Biochemist: A small alanine, ringed by the binder's aromatic and aliphatic side chains, marks this site on tRNA (guanine-N(7)-)-methyltransferase.

The target sequence: MTDTQKSPFDPNPPRRNFYGRRQGKTLRRSQKGYLSEDLGELRPKGISIEENPERRAIDPVSIFGDDRPIWLEVGFGGGEHMVHMAATYPEIGILGCEPFINGVAMLLGKIRAAGVSNVSVYPGDARDVMDVMPDNSISRAFLMYPDPWPKARHHRRRFVTPEHLLPLARVMRPGAEFRVATDIPDYVRQTLEEVPLAGFDLVREGPEPWEDWISTRYEQKALREGRAPHYVTFRRQG

The starting nanobody, numbered sequentially rather than by an antibody scheme: DVQLQESGGGLVQAGGSLRLSCAASGSLSSMNIVGWWRQAPGKEREFVARILSSGSTYLADSVKGRFTISIDSAENTLALQMNRLKPEDTAVYYCFAIDDDVYWGQGTQVTVSS

A model of the two together, with the target as the first chain:
């Protein structure tokens, strides 16, 4: 029996490992309903390797049906911050990425309840999105309480690495803000070290959140446990 | 779990006013988003209004200029002031609140006679 030869045209091989959680607790019936009924209408087309194996750039207008500014949230978790941004800025398109399906289901429930329509939801790795978004197509990006990977041997799994940050810089417009929130001191260290090397300027950092900030589940837990949240703003160079 | 209970519904003539209230078992001021949906018989649910923890409000085009949404922090209630009511406003009105989870009220009937 002869094995099928892999296509020689595969510019974005499936060897990208995602180390985070993909599914947790058993989904409630309502959450399964959101995934089956709501996600299809909110999911951007042409993002996944299956849908777009040649990794052709998509037209950003196709995501929201017009040329509105697009903001990217990487790892939206349960969607508290993403739905807050969408409700606060109805004129902005909020594009979120989250491979943890329980988080996707929680966000879909919030989207349905809040009545926001300016959201697009990718249930997968943010790199799939960044691969196919054109240069300078993202006006703001968020990394809110990312997976901490506390052991030194796992720090390469963090989002604040060249593998993620270089594609992020490419898709972000010059002057666009990249906002990071975390309560893990070593993650703060790596963020301050790595992000500037990837084409960003540090604008500010400290214990005070942005004026349009909303407390997330992870921040609330950190405060109850006595951990100090840290908020960092970068600006894409050029 | 936060429990929500609507009140203030009823029968009103076209052109009239009605004020809906939503009481919560937890603090509404700690919620990210609170608001109202409505559902007319045989129709899909329709968004009405929301108010954010910042105090910013957003109303559906169909009610803009006629309805006002607010929070009374002292009484811990969400209100929907409905003015210049039309027969098309006839529906069951549901309040909602969002923090880490989503909470729904049981609904209150509003009927606007022509």
């Amino acid at each position: 029996m002869t094995d099928t030869q892999k296509s020689p045209f595969d510019p974005n091989p499936p060897r990208r490992n995602f180390y985070g959680r993909r599914q947790g607790k058993t989904l409630r019936r309502s959450q399964k309903g959101y995934l089956s009924e709501d996600l299809g209408e909110l999911r951007p087309k042409g993002i996944s390797i299956e849908e777009n194996p040649e990794r052709r750039a998509i037209d950003p207008v196709s995501i929201f049906g017009d040329d509105r500014p697009i903001w990217l949230e990487v790892g939206f978790g349960g969607g508290e911050h993403m739905v807050h941004m969408a409700a606060t800025y109805p004129e902005i398109g909020i594009l979120g990425c989250e491979p943890f399906i329980n988080g996707v289901a929680m966000l879909l429930g919030k989207i349905r309840a809040a009545g926001v329509s300016n959201v697009s939801v990718y249930p997968g790795d943010a790199r799939d999105v960044m691969d196919v978004m054109p240069d300078n197509s993202i006006s703001r990006a968020f990394l809110m309480y990312p997976d901490p990977w506390p052991k030194a041997r796992h720090h390469r799994r963090r989002f604040v690495t060249p593998e993620h940050l270089l594609p992020l810089a490419r898709v972000m417009r010059p002057g666009a803000e990249f906002r990071v929130a975390t309560d893990i001191p070593d993650y703060v260290r790596q963020t301050l070290e790595e992000v500037p090397l990837a084409g960003f300027d540090l604008v500010r950092e400290g214990p005070e959140p942005w004026e349009d900030w909303i407390s997330t589940r992870y921040e609330q837990k950190a405060l109850r446990e006595g951990r100090a949240p840290h908020y960092v703003t970068f600006r894409r160079q050029g | 779990d936060v429990q929500l209970q609507e009140s203030g519904g009823g029968l009103v003539q076209a052109g009239g006013s009605l004020r809906l209230s939503c009481a919560a078992s937890g603090s509404l001021s700690s919620m990210n988003i609170v608001g109202w949906w409505r559902q007319a018989p045989g129709k899909e649910r329709e968004f009405v209004a929301r108010i954010l923890s910042s105090g910013s409000t957003y109303l559906a085009d169909s009610v803009k200029g006629r309805f006002t949404i607010s929070i009374d922090s002292a009484e811990n209630t969400l209100a929907l002031q409905m003015n210049r009511l039309k027969p098309e406003d006839t529906a069951v009105y549901y309040c909602f609140a969002i923090d880490d989870d989503v909470y729904w009220g049981q609904g209150t009937q509003v009927t606007v006679s022509s």

Structural biologist: That is target A113, in a helix with K110 and A114. All structures and outcomes here are computed, not measured.

Biochemist: Does Y58M compromise binding relative to the starting design?

Structural biologist: Yes, severely, in the prediction. Y58 in CDR2 only grazes target P90, yet the methionine variant cannot be placed reliably. That faint contact doesn't explain the loss. Y58 stays.

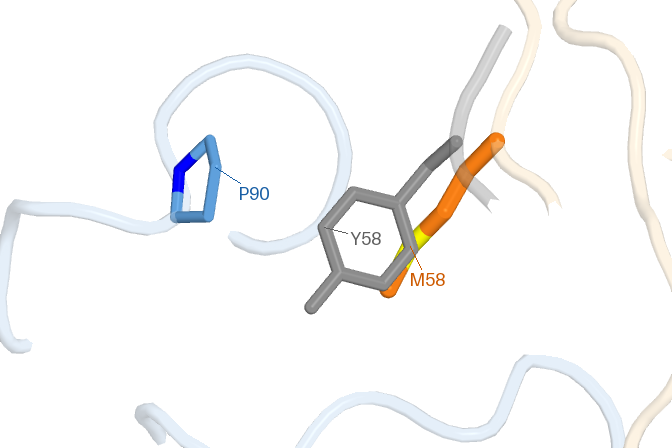
Y58M beside target P90, with the old side chain gray, the new one orange and target residues blue. Each close-up shows one of several predicted models, with close polar atoms joined by dashes; only those that persist from model to model count as bonds in the text.

Biochemist: Does F96M make a better or a worse binder?

Structural biologist: A far worse one, as modelled. F96 in CDR3 rests against target A113 and A114, and with methionine no dependable pose emerges. A flexible chain may cover these alanines less well than the phenyl ring.

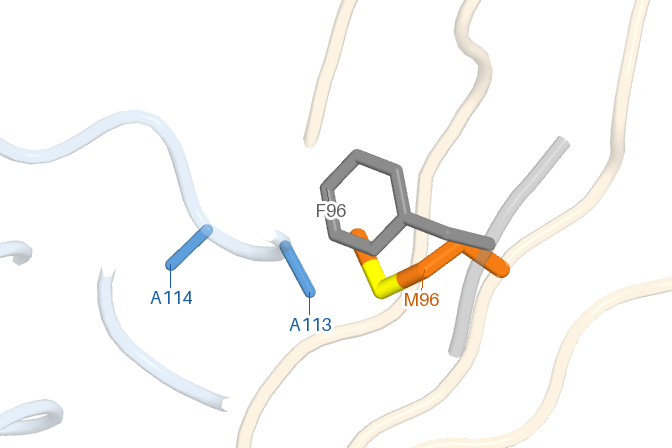
F96M with target A113 and A114.

Biochemist: What's S53R likely to do to binding?

Structural biologist: It is predicted to enhance it greatly. S53 in CDR2 has no consistent partner, while arginine just reaches target I214. Elsewhere, framework W37 gains target G115, and framework R45 hydrogen-bonds to the backbone of target R112 despite their like charges, though binder I33 loses target V83. The benefit may therefore be partly indirect. This becomes the working design.

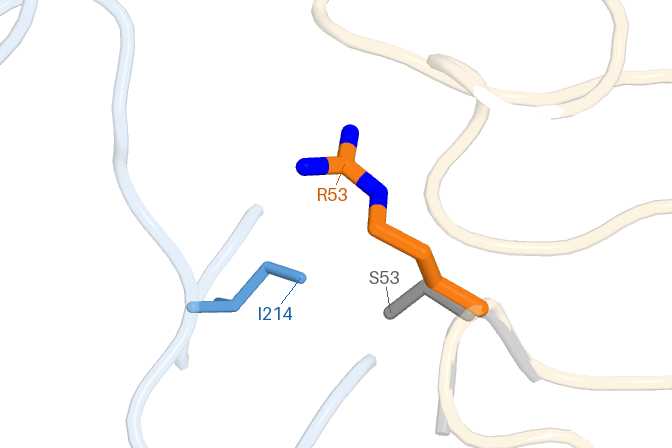
S53R with target I214.

Biochemist: Would D99N hurt the binder's grip?

Structural biologist: No, the predicted grip improves. Either side chain at this CDR3 position only brushes target E80 and K110, so the contacts don't explain it. Removing a negative charge near E80 might help. N99 is carried forward.

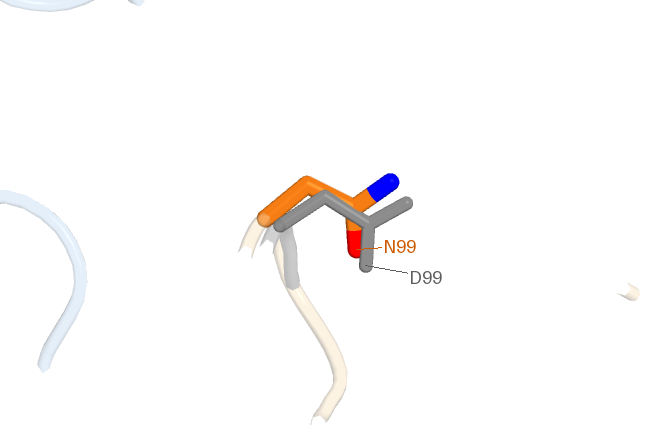
D99N, with no target residue close enough to draw.

Biochemist: How does predicted affinity change with N32F/N99D?

Structural biologist: It falls sharply. In CDR1, F32 keeps asparagine's contact with target I214 and adds E80. D99 skims target R217 as well as E80 and K110, and binder W37 loses target G115. Undoing the previous round probably contributes, but phenylalanine's share is unknown. Neither mutation is kept.

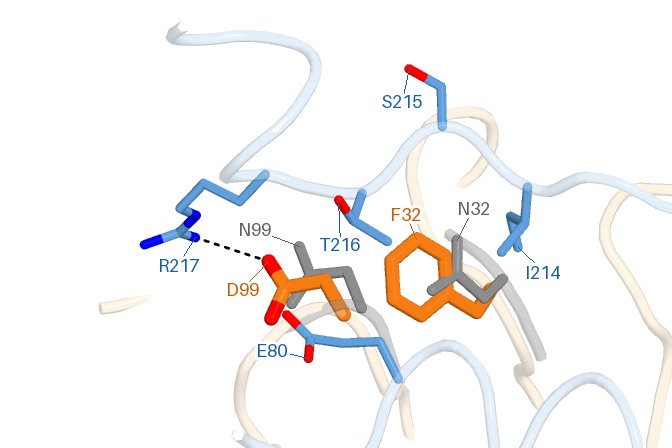
N32F/N99D with target E80 and I214 through R217.

Biochemist: Does R50P compromise binding relative to the working design?

Structural biologist: Yes, predicted binding suffers badly. R50 in CDR2 lies against target A87 and hydrogen-bonds to the backbone of A114 and G115. Proline cannot donate those bonds, which may be why the binder adopts a different pose, with P50 against target L166.

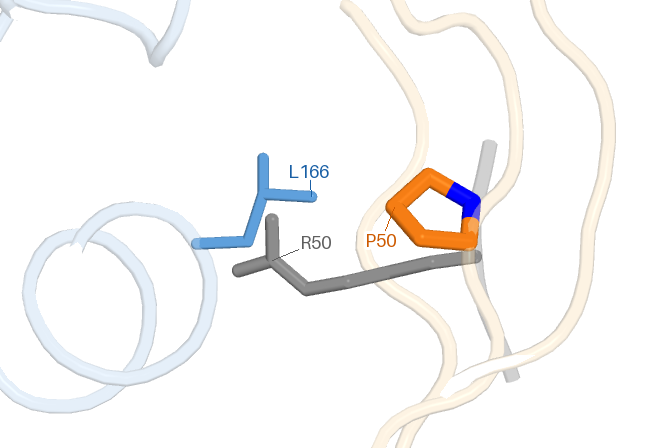
R50P with target L166, the old binder laid onto the new pose.

Biochemist: Is the binder better or worse with F96W?

Structural biologist: Far worse, by the prediction. Tryptophan still covers target A113 and A114, while binder W37 trades target G115 for R112. The larger ring may disturb its neighbours. Taken with methionine, this suggests that both shape and size matter, so F96 stays.

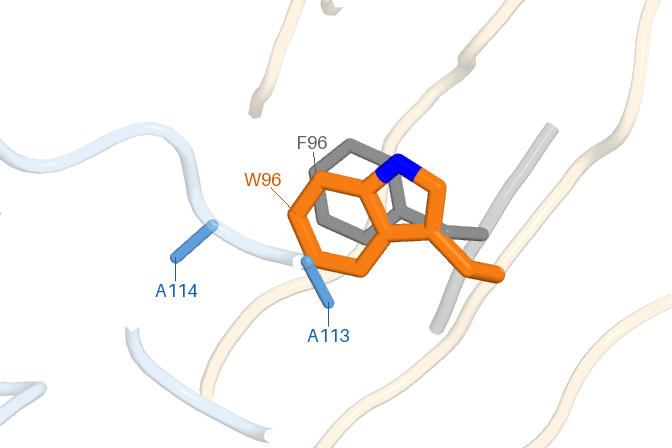
F96W with target A113 and A114.

Biochemist: What is N32I/D100E likely to do?

Structural biologist: Enhance predicted binding. The pose shifts, and where N32 meets only target I214, isoleucine also lies against E80 and H84. In CDR3, E100 retains aspartate's backbone hydrogen bond to target K110 and its contact with R217, but leaves E80. Broader packing or less crowding of acids could help, though the round cannot separate them. Both mutations join the working design.

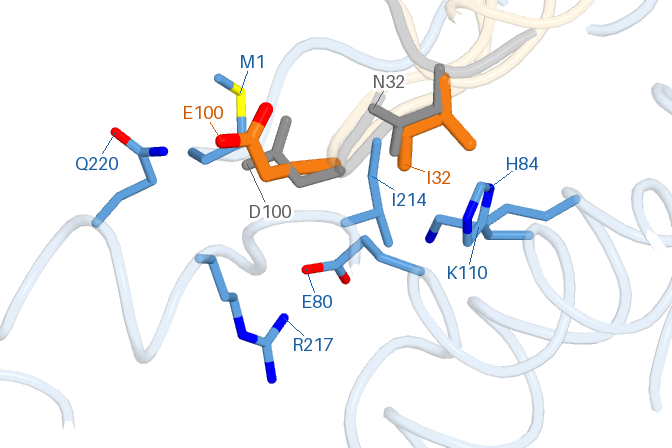
N32I/D100E with target residues including E80, H84, K110, I214 and R217, the old binder laid onto the new pose.

Biochemist: Would L52M/F96R hurt the grip?

Structural biologist: Yes, it is predicted to weaken greatly. L52 in CDR2 normally sits against target A87 and T88, and F96 against A113 and A114, but this variant has no trustworthy pose. Burying a charge against alanines is a plausible cause, although L52M may contribute. Both are dropped.

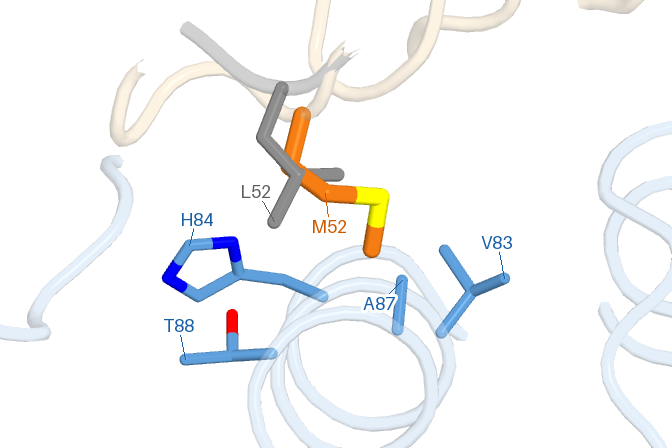
L52M with target V83, H84, A87 and T88, the variant laid onto the earlier design's pose.

Biochemist: Describe the change in predicted affinity from V102A.

Structural biologist: It falls. V102 in CDR3 nestles against target K110 and A113, whereas alanine only grazes them and G109. The pose shifts, and the charges of binder R45 and target R112 separate, but any relief apparently fails to repay the lost packing. Valine stays.

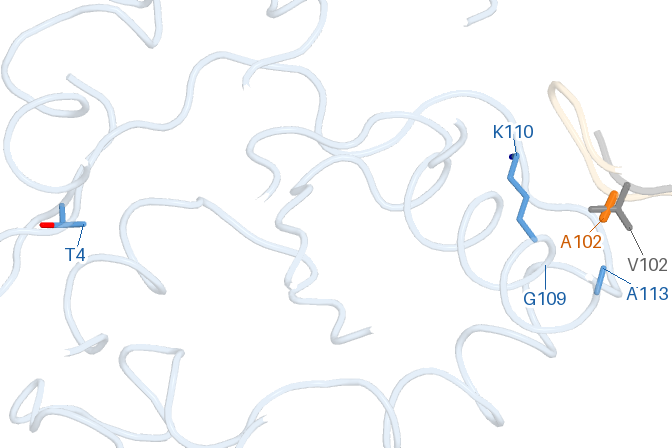
V102A with target T4, G109, K110 and A113.

Biochemist: Does I32D/D101S compromise binding?

Structural biologist: Yes, heavily, as computed. D32 keeps target I214 but gives up E80 and H84, and binder R53 loses its hold on I214. In CDR3, position 101 exchanges faint contact with target T2 and D3 for faint contact with K110. An acid near E80 looks unfavourable, though neither mutation is tested alone. The working design stands.

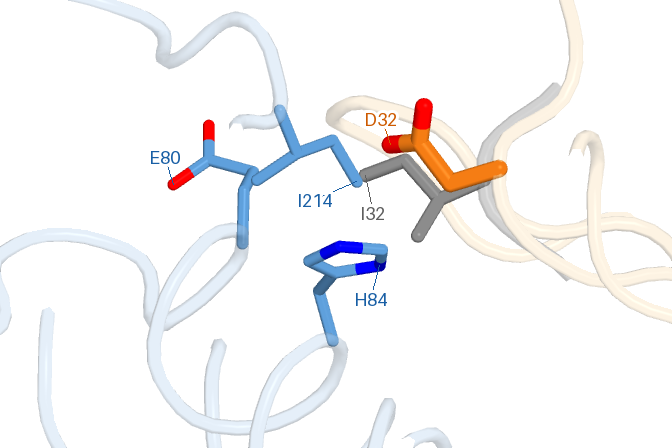
I32D with target E80, H84 and I214.

Biochemist: Does L52V/N99D give a better or a worse binder?

Structural biologist: Neither; predicted binding stays comparable. The shorter V52 keeps target A87 but loses T88, while D99 replaces asparagine's glancing contacts with a salt bridge to target R217. In the shifted pose, binder Y58 settles against target P90, and binder E100 against target E80 and T216. Gains and losses may cancel, and the pair is not adopted.

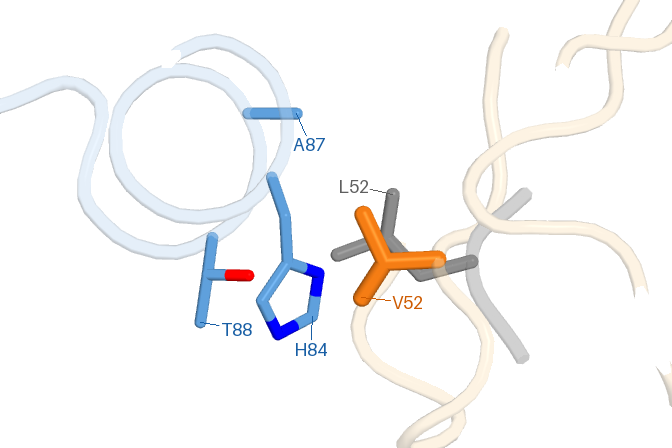
L52V with target H84, A87 and T88.

Biochemist: What's the likely effect of I98Y?

Structural biologist: Greatly diminished binding is predicted. I98 in CDR3 fits against target K110, A113 and A114, and with tyrosine the binder finds no reliable placement. The ring is probably too bulky there, so isoleucine remains.

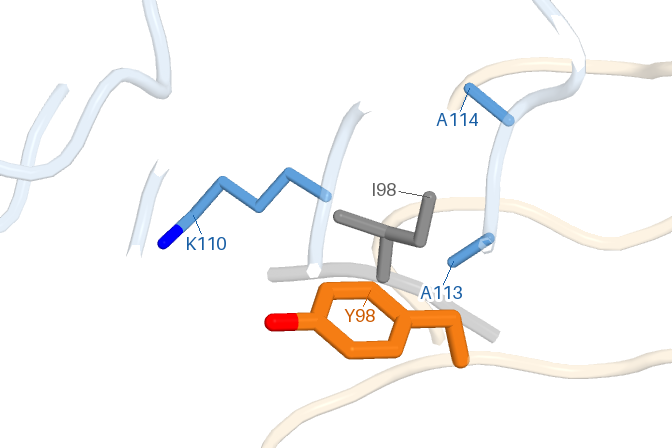
I98Y with target K110, A113 and A114.

Biochemist: Would I98V/V102F loosen the grip?

Structural biologist: Yes, drastically, in the model. Both original residues press on target K110 and A113, with I98 also reaching A114, while the variant's pose is too uncertain to read. Shrinking one and enlarging the other may spoil their joint fit, but neither can be blamed alone.

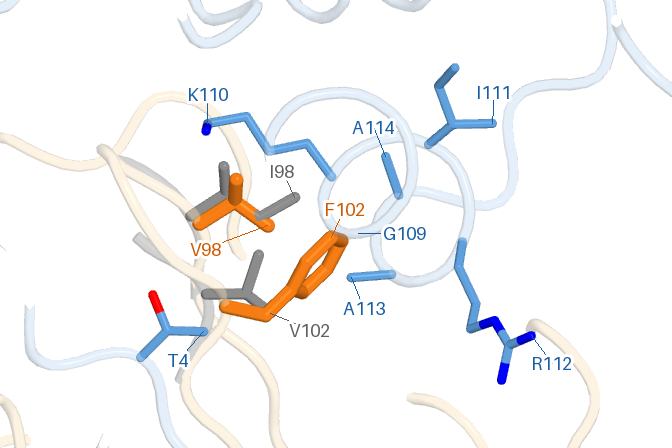
I98V/V102F with target T4 and G109 through A114, the variant laid onto the earlier design's pose.

Biochemist: Which design comes out best overall?

Structural biologist: The one carrying N32I/S53R/D99N/D100E. It is predicted to bind far better than the start, with a confidently modelled interface.

Its sequence: DVQLQESGGGLVQAGGSLRLSCAASGSLSSMIIVGWWRQAPGKEREFVARILRSGSTYLADSVKGRFTISIDSAENTLALQMNRLKPEDTAVYYCFAINEDVYWGQGTQVTVSS

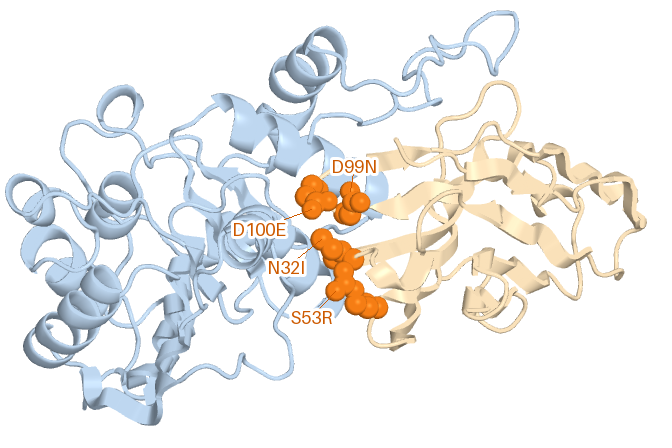
The final complex, with the target pale blue, the binder pale orange and the side chains of N32I/S53R/D99N/D100E as orange spheres.

Biochemist: So what does this target want from a binder?

Structural biologist: The predictions favor closely fitted hydrophobic cover over target K110, A113 and A114, with phenylalanine at binder position 96 and branched aliphatic side chains at 98 and 102. Binder W37, R45 and R50 hydrogen-bond to the target backbone from R112 to G115, while framework Y94 and W104 meet target P8 and F9.

Around that core, they favor a long arginine at 53 near target I214, a neutral asparagine at 99, and the pairing of isoleucine at 32 with glutamate at 100. They argue against proline at 50, methionine at 58, a flexible or larger residue at 96, tyrosine's bulk at 98 and trimming 102 to alanine. An aromatic or acidic residue at 32 also looks risky, though that evidence comes only from paired mutations.